# Reading a nanobody interface with RimM

The target is ribosome maturation factor RimM from a Clostridiales bacterium, possibly a single domain of it: MEETLVIGVVAKPQGVRGELKITPYTDDLKRFTKLKSVIIDGKTYSVAGAKALSGFAVISLSGVTDRNAAETFRGKLLRVERKDGAPLKENEFYIADVIGCSLFTESGEKVGVITDVTQAKTDVFTVKTVSGKIMRFPFLKDLLVNADVANFSITVKEKRLKEVGCYED

The starting binder is a nanobody (VHH): QVQLQESGGGLVQAGGSLRLSCAASGNISGVPMYGWYRQAPGKEREFVAGIGRDRTFYADSVKGRFTISRDNAKNTVYLQMNSLKPEDTAVYYCAAEDRSDLEFYWGQGTQVTVSS

Predicted starting complex, target first:
């Protein structure tokens, strides 16, 4: 069971002094300005500074002071401890944890990568397929075969996905 | 940002083996998963095998015959293909899934031809 919450991903270095541009997985961007530490690849880093901007955050980590050092963080998840999260049941996950996960069917076919979640009464997952098309599906409880977000994989029932999935033209 | 170069394709008789290599370069620190895909003439590109940090993934059609592996020191991903069948004939592509921009990056492909 994950003891941490994914709050974003490092998009790229920002500037030349080691700052990191963060793509947030949360609507509460001001939370980034209150961070004292983050967990990346299981290692805890002190946050030396943070800014919330329109649509993204910029953070600096203690000891990460030039662009070359910052580049090593590209694509890595930012995590914080789950102090206020609800207890998770088997195969449950926070919605922020599914972005970037590969979507498989139970036969091992890879559909694509989950790129976004639109929150509604039933959350809608957006998938970029391996062919480059955009597909969306409502995340219905009966779709799920297995969720292994630590290994970036979600497996769903193929027949149900075909019934509820919708491709963009 | 991510550059991939496949090698190791060729002509082999049914029942034979080939090992494909995929050398990765560029900004690869953010890539959580590499994969092999294939495309036969007249068909869509299909997933063959994937390798993440701690797990491997296989399409049912290749389980038990193909093995994906990686050498992190060389930034290279391998696909060992055993017990090859004529239906395995395809162009094989290496792909990287860059989590920072949520894009697929593809190599140029290597031809595998399995004769009966």
């Amino acid at each position: 069971m994950e003891e941490t919450l994914v709050i974003g991903v490092v998009a790229k270095p920002q500037g030349v002094r080691g700052e990191l541009k963060i793509t947030p997985y949360t609507d509460d961007l001001k939370r980034f300005t209150k961070l004292k530490s983050v967990i990346i690849d299981g290692k805890t880093y002190s946050v030396a500074g943070a800014k919330a901007l329109s649509g993204f955050a910029v953070i600096s980590l203690s000891g990460v002071t030039d662009r070359n050092a910052a580049e090593t963080f590209r694509g890595k998840l930012l995590r914080v401890e789950r102090k206020d999260g609800a207890p998770l049941k088997e195969n449950e996950f926070y919605i922020a944890d599914v972005i970037g996960c590969s979507l498989f069917t139970e036969s091992g076919e890879k559909v694509g990568v989950i790129t976004d979640v639109t929150q509604a009464k039933t959350d809608v997952f957006t998938v970029k397929t391996v062919s480059g098309k955009i597909m969306r599906f409502p995340f219905l409880k009966d779709l799920l075969v297995n969720a292994d977000v630590a290994n970036f994989s979600i497996t769903v029932k193929e027949k149900r996905l075909k019934e509820v999935g919708c491709y963009e033209d | 940002q991510v550059q991939l170069q496949e090698s190791g394709g060729g002509l082999v008789q049914a029942g034979g083996s080939l090992r494909l290599s995929c050398a990765a370069s560029g900004n690869i620190s953010g890539v959580p998963m590499y994969g092999w895909y294939r495309q036969a003439p007249g068909k869509e590109r299909e997933f063959v095998a994937g390798i993440g940090r701690d797990r491997t993934f296989y399409a049912d059609s290749v389980k038990g015959r193909f093995t994906i592996s990686r050498d992190n020191a060389k930034n290279t991903v391998y696909l060992q293909m055993n017990s090859l069948k004529p239906e395995d004939t395809a162009v094989y592509y290496c792909a990287a899934e860059d989590r920072s921009d949520l894009e697929f990056y593809w190599g140029q492909g290597t031809q595998v031809t399995v004769s009966s």

The site consists of target strands bearing Ser102, Phe104, Val113, Lys128 and Asp148, and loops bearing Ile99, Ser107, Lys110, Asn151 and Phe152. The nanobody meets it with all three complementarity-determining regions (CDRs) and part of its framework. Numbering runs sequentially along each chain rather than following an antibody scheme.

All structures and outcomes here come from comparing predicted interfaces, and none is measured. Each design is made from, and judged against, the best so far, called the incumbent.

## E97K

Glu97 in CDR3 forms a salt bridge with the target's Lys110, hydrogen-bonds to its Ser102 and rests against its Val113. What happens when the charge is reversed?

The modelled interface deteriorates sharply, and no reliable pose emerges. Lysine probably turns the attraction to Lys110 into repulsion. The starting design remains the incumbent.

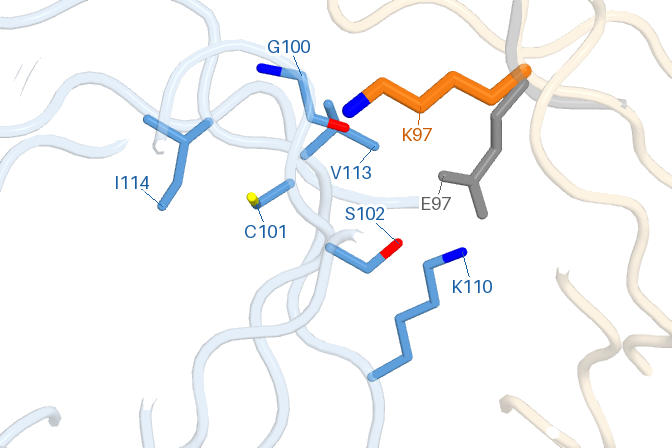
E97K is laid onto the earlier pose near target Ser102, Lys110 and Val113, with the old side chain gray, the new one orange and target residues blue. The close-ups each come from a single predicted structure, whose polar contacts are dashed; the discussion ignores those that don't recur across predictions.

## N27I, R55L and F57W

Asn27 in CDR1 has no stable target contact. In CDR2, Arg55 pairs with the target's Asp148 and touches its Asn151, while Phe57 lies against its Phe104 and Ser153. How do three hydrophobic replacements fare?

They are computed to be highly unfavorable and are dropped. The binder has no dependable placement. Tryptophan may crowd its spot, but no single replacement can be blamed.

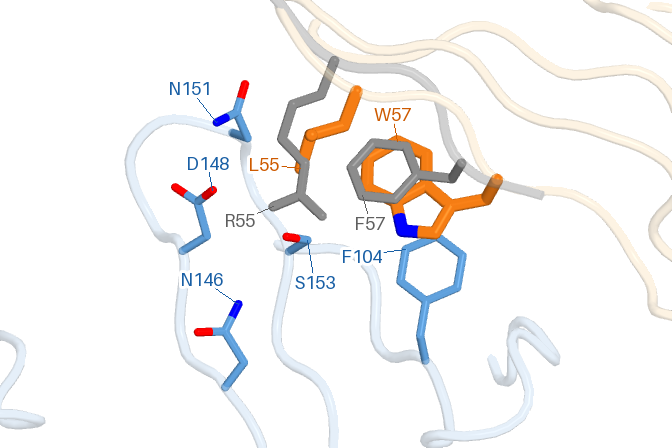
F57W and R55L are shown with target Phe104, Asp148, Asn151 and Ser153.

## S29D

Ser29 in CDR1 makes no lasting contact with the target. Does a negative charge here matter?

The modelled interface is essentially unchanged, so the incumbent stays. Asp29 finds no steady partner either, which likely explains the indifference, although binder Arg55 gains a hydrogen bond to target Ser153.

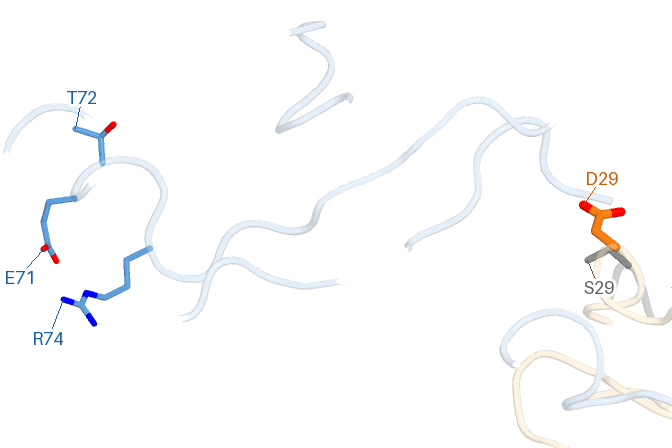
S29D is shown with target Glu71, Thr72 and Arg74.

## G52A

Gly52 in CDR2 has no consistent target contact. What does adding a methyl group do?

The modelled interface improves, and this design becomes the incumbent. Ala52 touches the target's Asn151, and binder Met33 now reaches the target's Phe104. The methyl may fill a small gap or steady the loop.

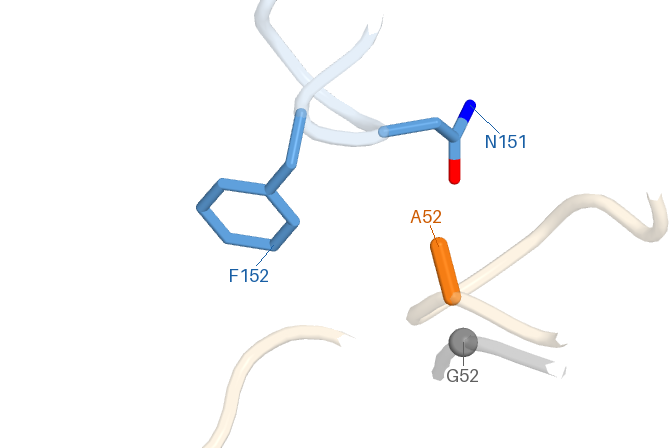
G52A is shown with target Asn151 and Phe152.

## A52Y, F57H and R99Q

Ala52 touches target Asn151, and Phe57 touches target Phe104 and Ser153. Arg99 in CDR3 hydrogen-bonds to the backbone of the target's Ile99 and lies against its Gly100 and Phe152. What follows from replacing all three?

The modelled interface deteriorates greatly, and the incumbent stands. Tyr52 adds a contact with target Phe152, but His57 keeps only Phe104 and Gln99 only Phe152. Binder Pro32, Asp54 and Trp106 also lose contacts. The missing hydrogen bond at position 99 may contribute, though the three effects cannot be separated.

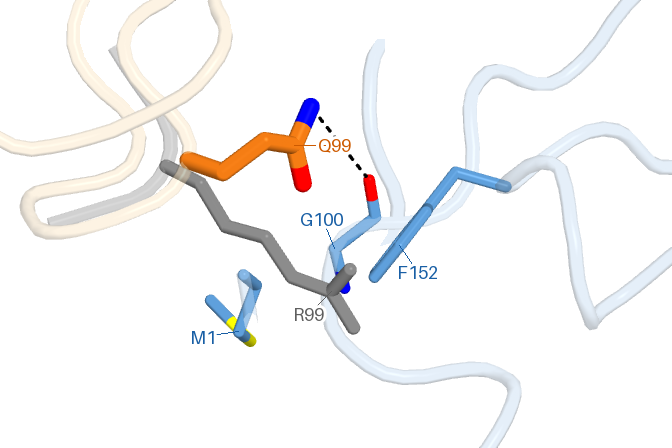
R99Q is shown with target Met1, Gly100 and Phe152, the old binder laid onto the new pose.

## M33I

Met33 in CDR1 reaches the target's Ser102, Phe104 and Phe152. How does a shorter, branched side chain compare?

The replacement is computed to be about neutral and is not kept. Ile33 touches only Phe152. Binder Arg53 gains a contact with that same ring, while binder Glu97 loses its hydrogen bond to target Ser102 and binder Trp106 leaves target Val130. Gains and losses may roughly cancel.

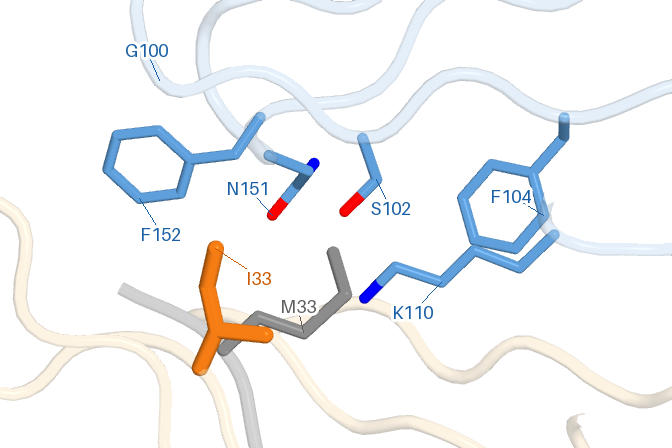
M33I is shown with target Ser102, Phe104 and Phe152.

## D54N, F57T and A59N

In CDR2, the backbone of Asp54 hydrogen-bonds to target Asn151, Phe57 rests on target Phe104 and Ser153, and Ala59 only grazes target Ser107 and Gly108. What do three neutral polar residues bring?

Together they are computed to be favorable, and all pass into the new incumbent. Asn54 keeps the backbone bond, Thr57 still touches Phe104, and Asn59 hydrogen-bonds to target Glu109. Binder Arg53 and Arg55 gain packing on target Phe152 and Ser153, respectively. Meanwhile, Ala52 leaves Asn151, and Met33 leaves Ser102 and Phe104. CDR2 may be settling into a better fit, but the credit belongs to the set.

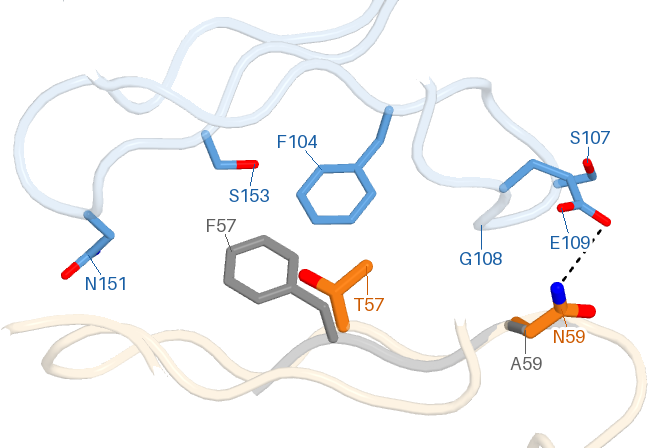
F57T and A59N are shown with target Phe104, Ser107, Gly108 and Glu109.

## R55A

Arg55 now has a salt bridge with target Asp148, a hydrogen bond to target Ser153, and packing against both Ser153 and Asn151. What is the effect of trimming it to alanine?

The modelled interface holds about level, and the incumbent keeps its arginine. Ala55 retains only Asn151, while the binder's Phe104 gains a contact with target Val130. The arginine's polar bonds seem to add little, perhaps because water competes for the same partners.

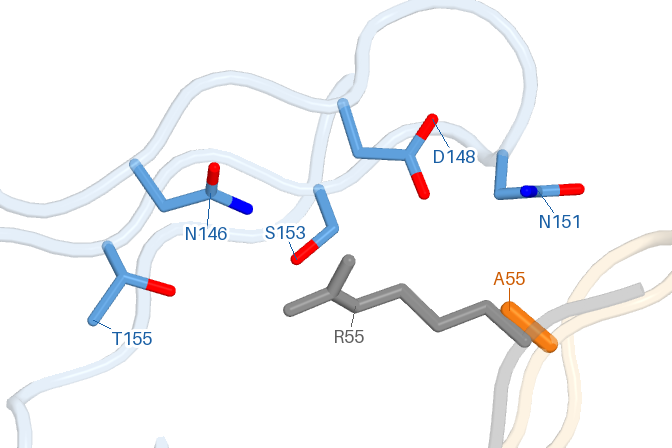
R55A is shown with target Asp148, Asn151 and Ser153.

## N54T, R55Y and E103K

Asn54 bonds through its backbone to target Asn151, and Arg55 engages target Asp148, Asn151 and Ser153. Glu103 in CDR3 forms a salt bridge with target Lys128. Where do these replacements lead?

The combination is computed to be strongly unfavorable, leaving the pose uncertain and the incumbent in place. Lys103 could repel Lys128, and tyrosine might not fit where alanine does, but neither idea is tested alone.

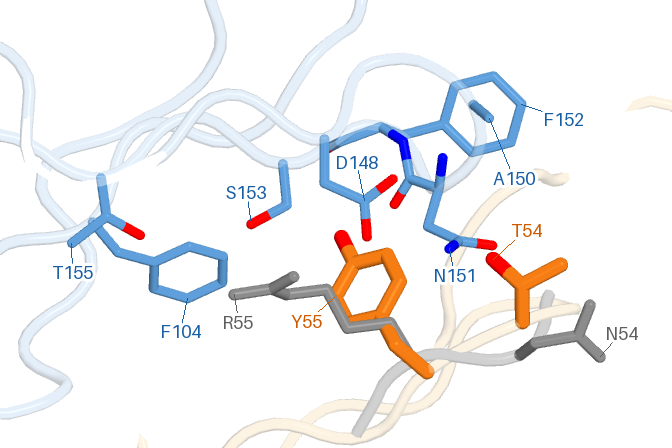
R55Y and N54T are laid onto the earlier pose beside target Asp148, Asn151 and Ser153.

## T57M

Thr57 rests against the target's Phe104. How does a longer, nonpolar side chain do there?

The modelled interface deteriorates, so threonine stays. Met57 still touches Phe104, and binder Ala52 regains target Asn151. However, binder Arg53 loses a hydrogen bond to the backbone of target Ala150, and binder Arg55 stops packing on target Ser153. Exchanging a small polar residue for methionine may unsettle the loop.

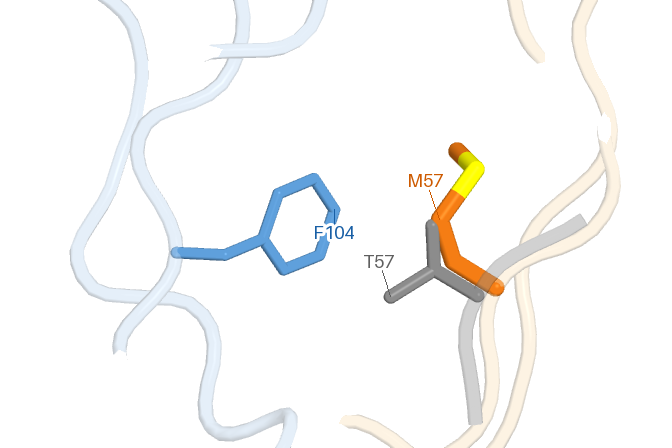
T57M is shown with target Phe104.

## R53E, T57L and N59I

Arg53 in CDR2 hydrogen-bonds to the backbone of target Ala150 and lies on target Phe152. Thr57 touches target Phe104, and Asn59 bonds to target Glu109. What comes of one charge reversal and two aliphatic replacements?

The modelled interface deteriorates severely, with no trustworthy pose, and the set is discarded. Neither glutamate nor isoleucine has a side-chain hydrogen-bond donor, which may matter, though each replacement's share is unknown.

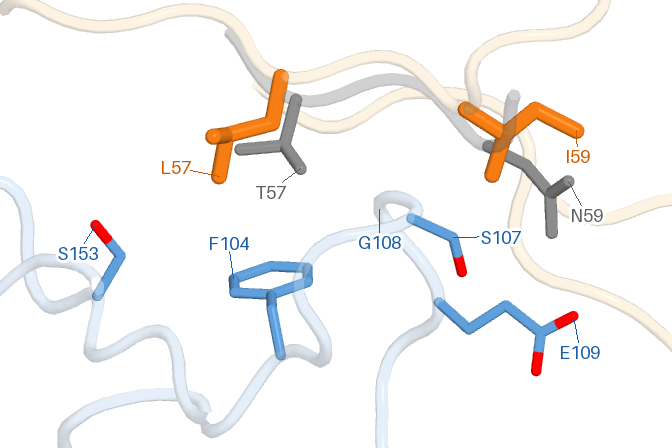
N59I and T57L are shown with target Phe104, Ser107, Gly108 and Glu109.

## R99W

The binder's Arg99 bonds to the backbone of the target's Ile99 and lies against its Phe152. What does a large aromatic side chain do here?

Tryptophan is computed to be very unfavorable and is not adopted. It keeps Phe152 but loses the hydrogen bond, as Gln99 does. Binder Met33 also leaves target Phe152, and binder Phe104 leaves target Lys110. The position seems to need arginine's long, flexible reach to the backbone.

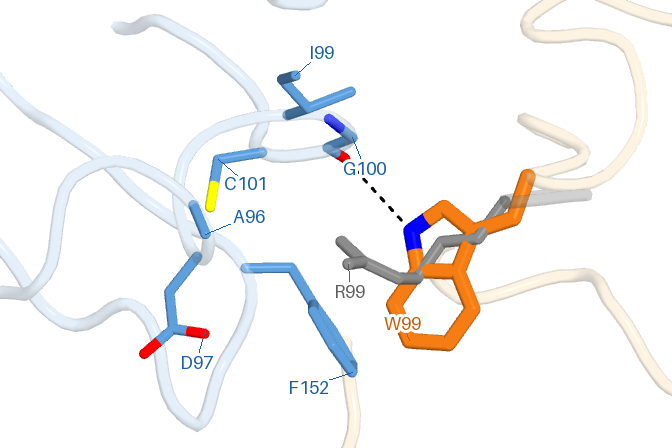
R99W is shown with target Ile99, Gly100 and Phe152.

## R53Y

Arg53 contacts the backbone of target Ala150 and the ring of target Phe152. How does tyrosine serve in its place?

The modelled interface deteriorates so far that no convincing pose remains, and the incumbent is retained. Arginine can lie along a ring while donating hydrogen bonds from its tip, a combination that rigid tyrosine probably cannot reproduce here.

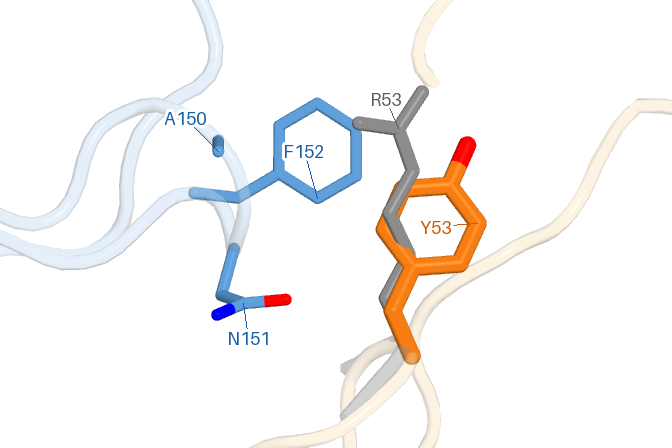
R53Y is laid onto the earlier pose beside target Ala150, Asn151 and Phe152.

## M33I with Asn54, Thr57 and Asn59

In the present incumbent, Met33 touches only target Phe152. What does isoleucine do in this setting?

This time the modelled interface improves, giving a new incumbent. Ile33 touches the same residue, so the contacts do not explain the gain. Methionine has already lost its other partners, so the shorter, stiffer side chain may now sacrifice less than before.

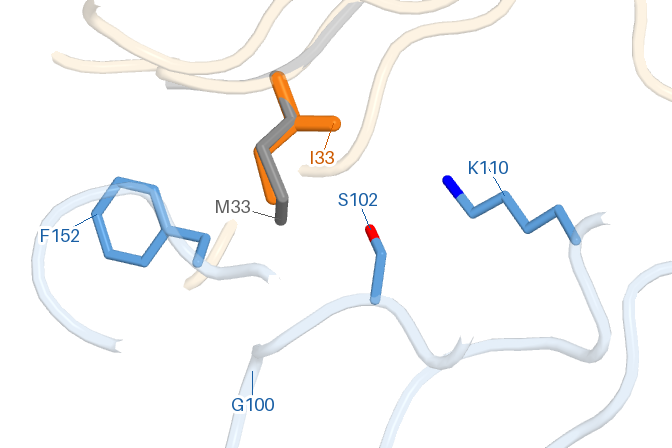
M33I is shown with target Ser102, Lys110 and Phe152, the old binder laid onto the new pose.

## T57V

Thr57 still lies against target Phe104. What if a methyl group takes the place of its hydroxyl?

Valine is computed to be unfavorable, and threonine is kept. The Phe104 contact persists, so the contacts offer no explanation. Since the two shapes are similar and methionine also does worse, the hydroxyl may matter, perhaps by supporting the loop.

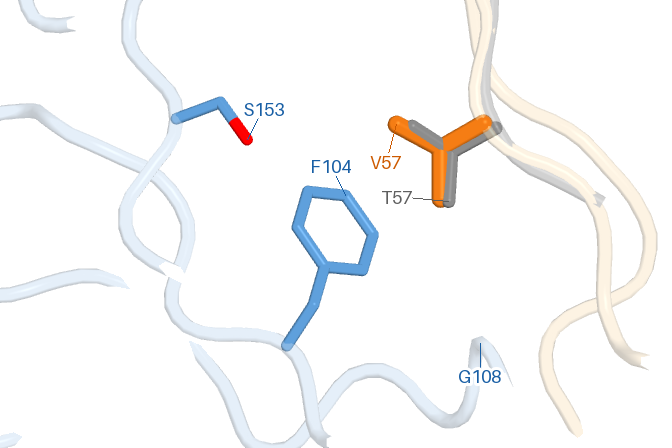
T57V is shown with target Phe104, Gly108 and Ser153.

## The resulting design

The best design carries M33I, G52A, D54N, F57T and A59N: QVQLQESGGGLVQAGGSLRLSCAASGNISGVPIYGWYRQAPGKEREFVAGIARNRTTYNDSVKGRFTISRDNAKNTVYLQMNSLKPEDTAVYYCAAEDRSDLEFYWGQGTQVTVSS

Its modelled interface is confidently placed and greatly improved over the start. In this model, Arg53 also forms a salt bridge with target Glu2, while Asn59's bond to target Glu109 is no longer evident.

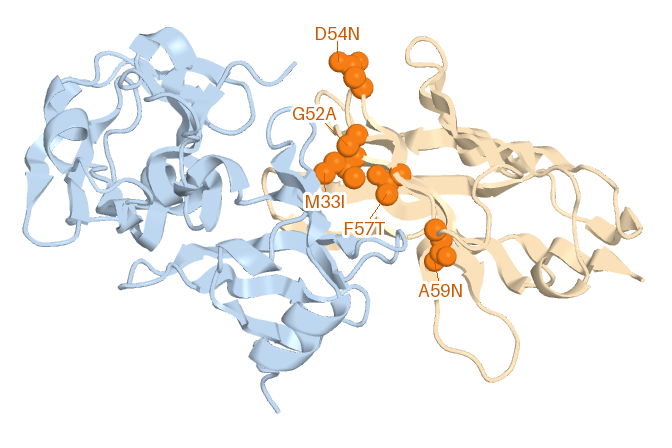
The final complex shows the target in pale blue, the binder in pale orange and the side chains that differ from the start as orange spheres.

## What this target wants

The predictions favor arginine at binder positions 53 and 99, each touching target Phe152 and bonding to the target backbone. They also favor an acidic residue at 97, facing target Lys110. Binder Glu103 pairs with target Lys128, though it is never replaced alone. Framework residues Tyr37, Phe47, Asp60 and Trp106 contribute contacts but go untested.

Compact side chains are preferred at several positions: alanine at 52, threonine at 57 against target Phe104, and isoleucine at 33 once Asn54, Thr57 and Asn59 are present. The two asparagines are supported only as part of that set. Position 29 tolerates aspartate, and 55 tolerates alanine despite losing a salt bridge.

The predictions argue against lysine at 97, tyrosine at 53, tryptophan at 99, and methionine or valine in place of Thr57.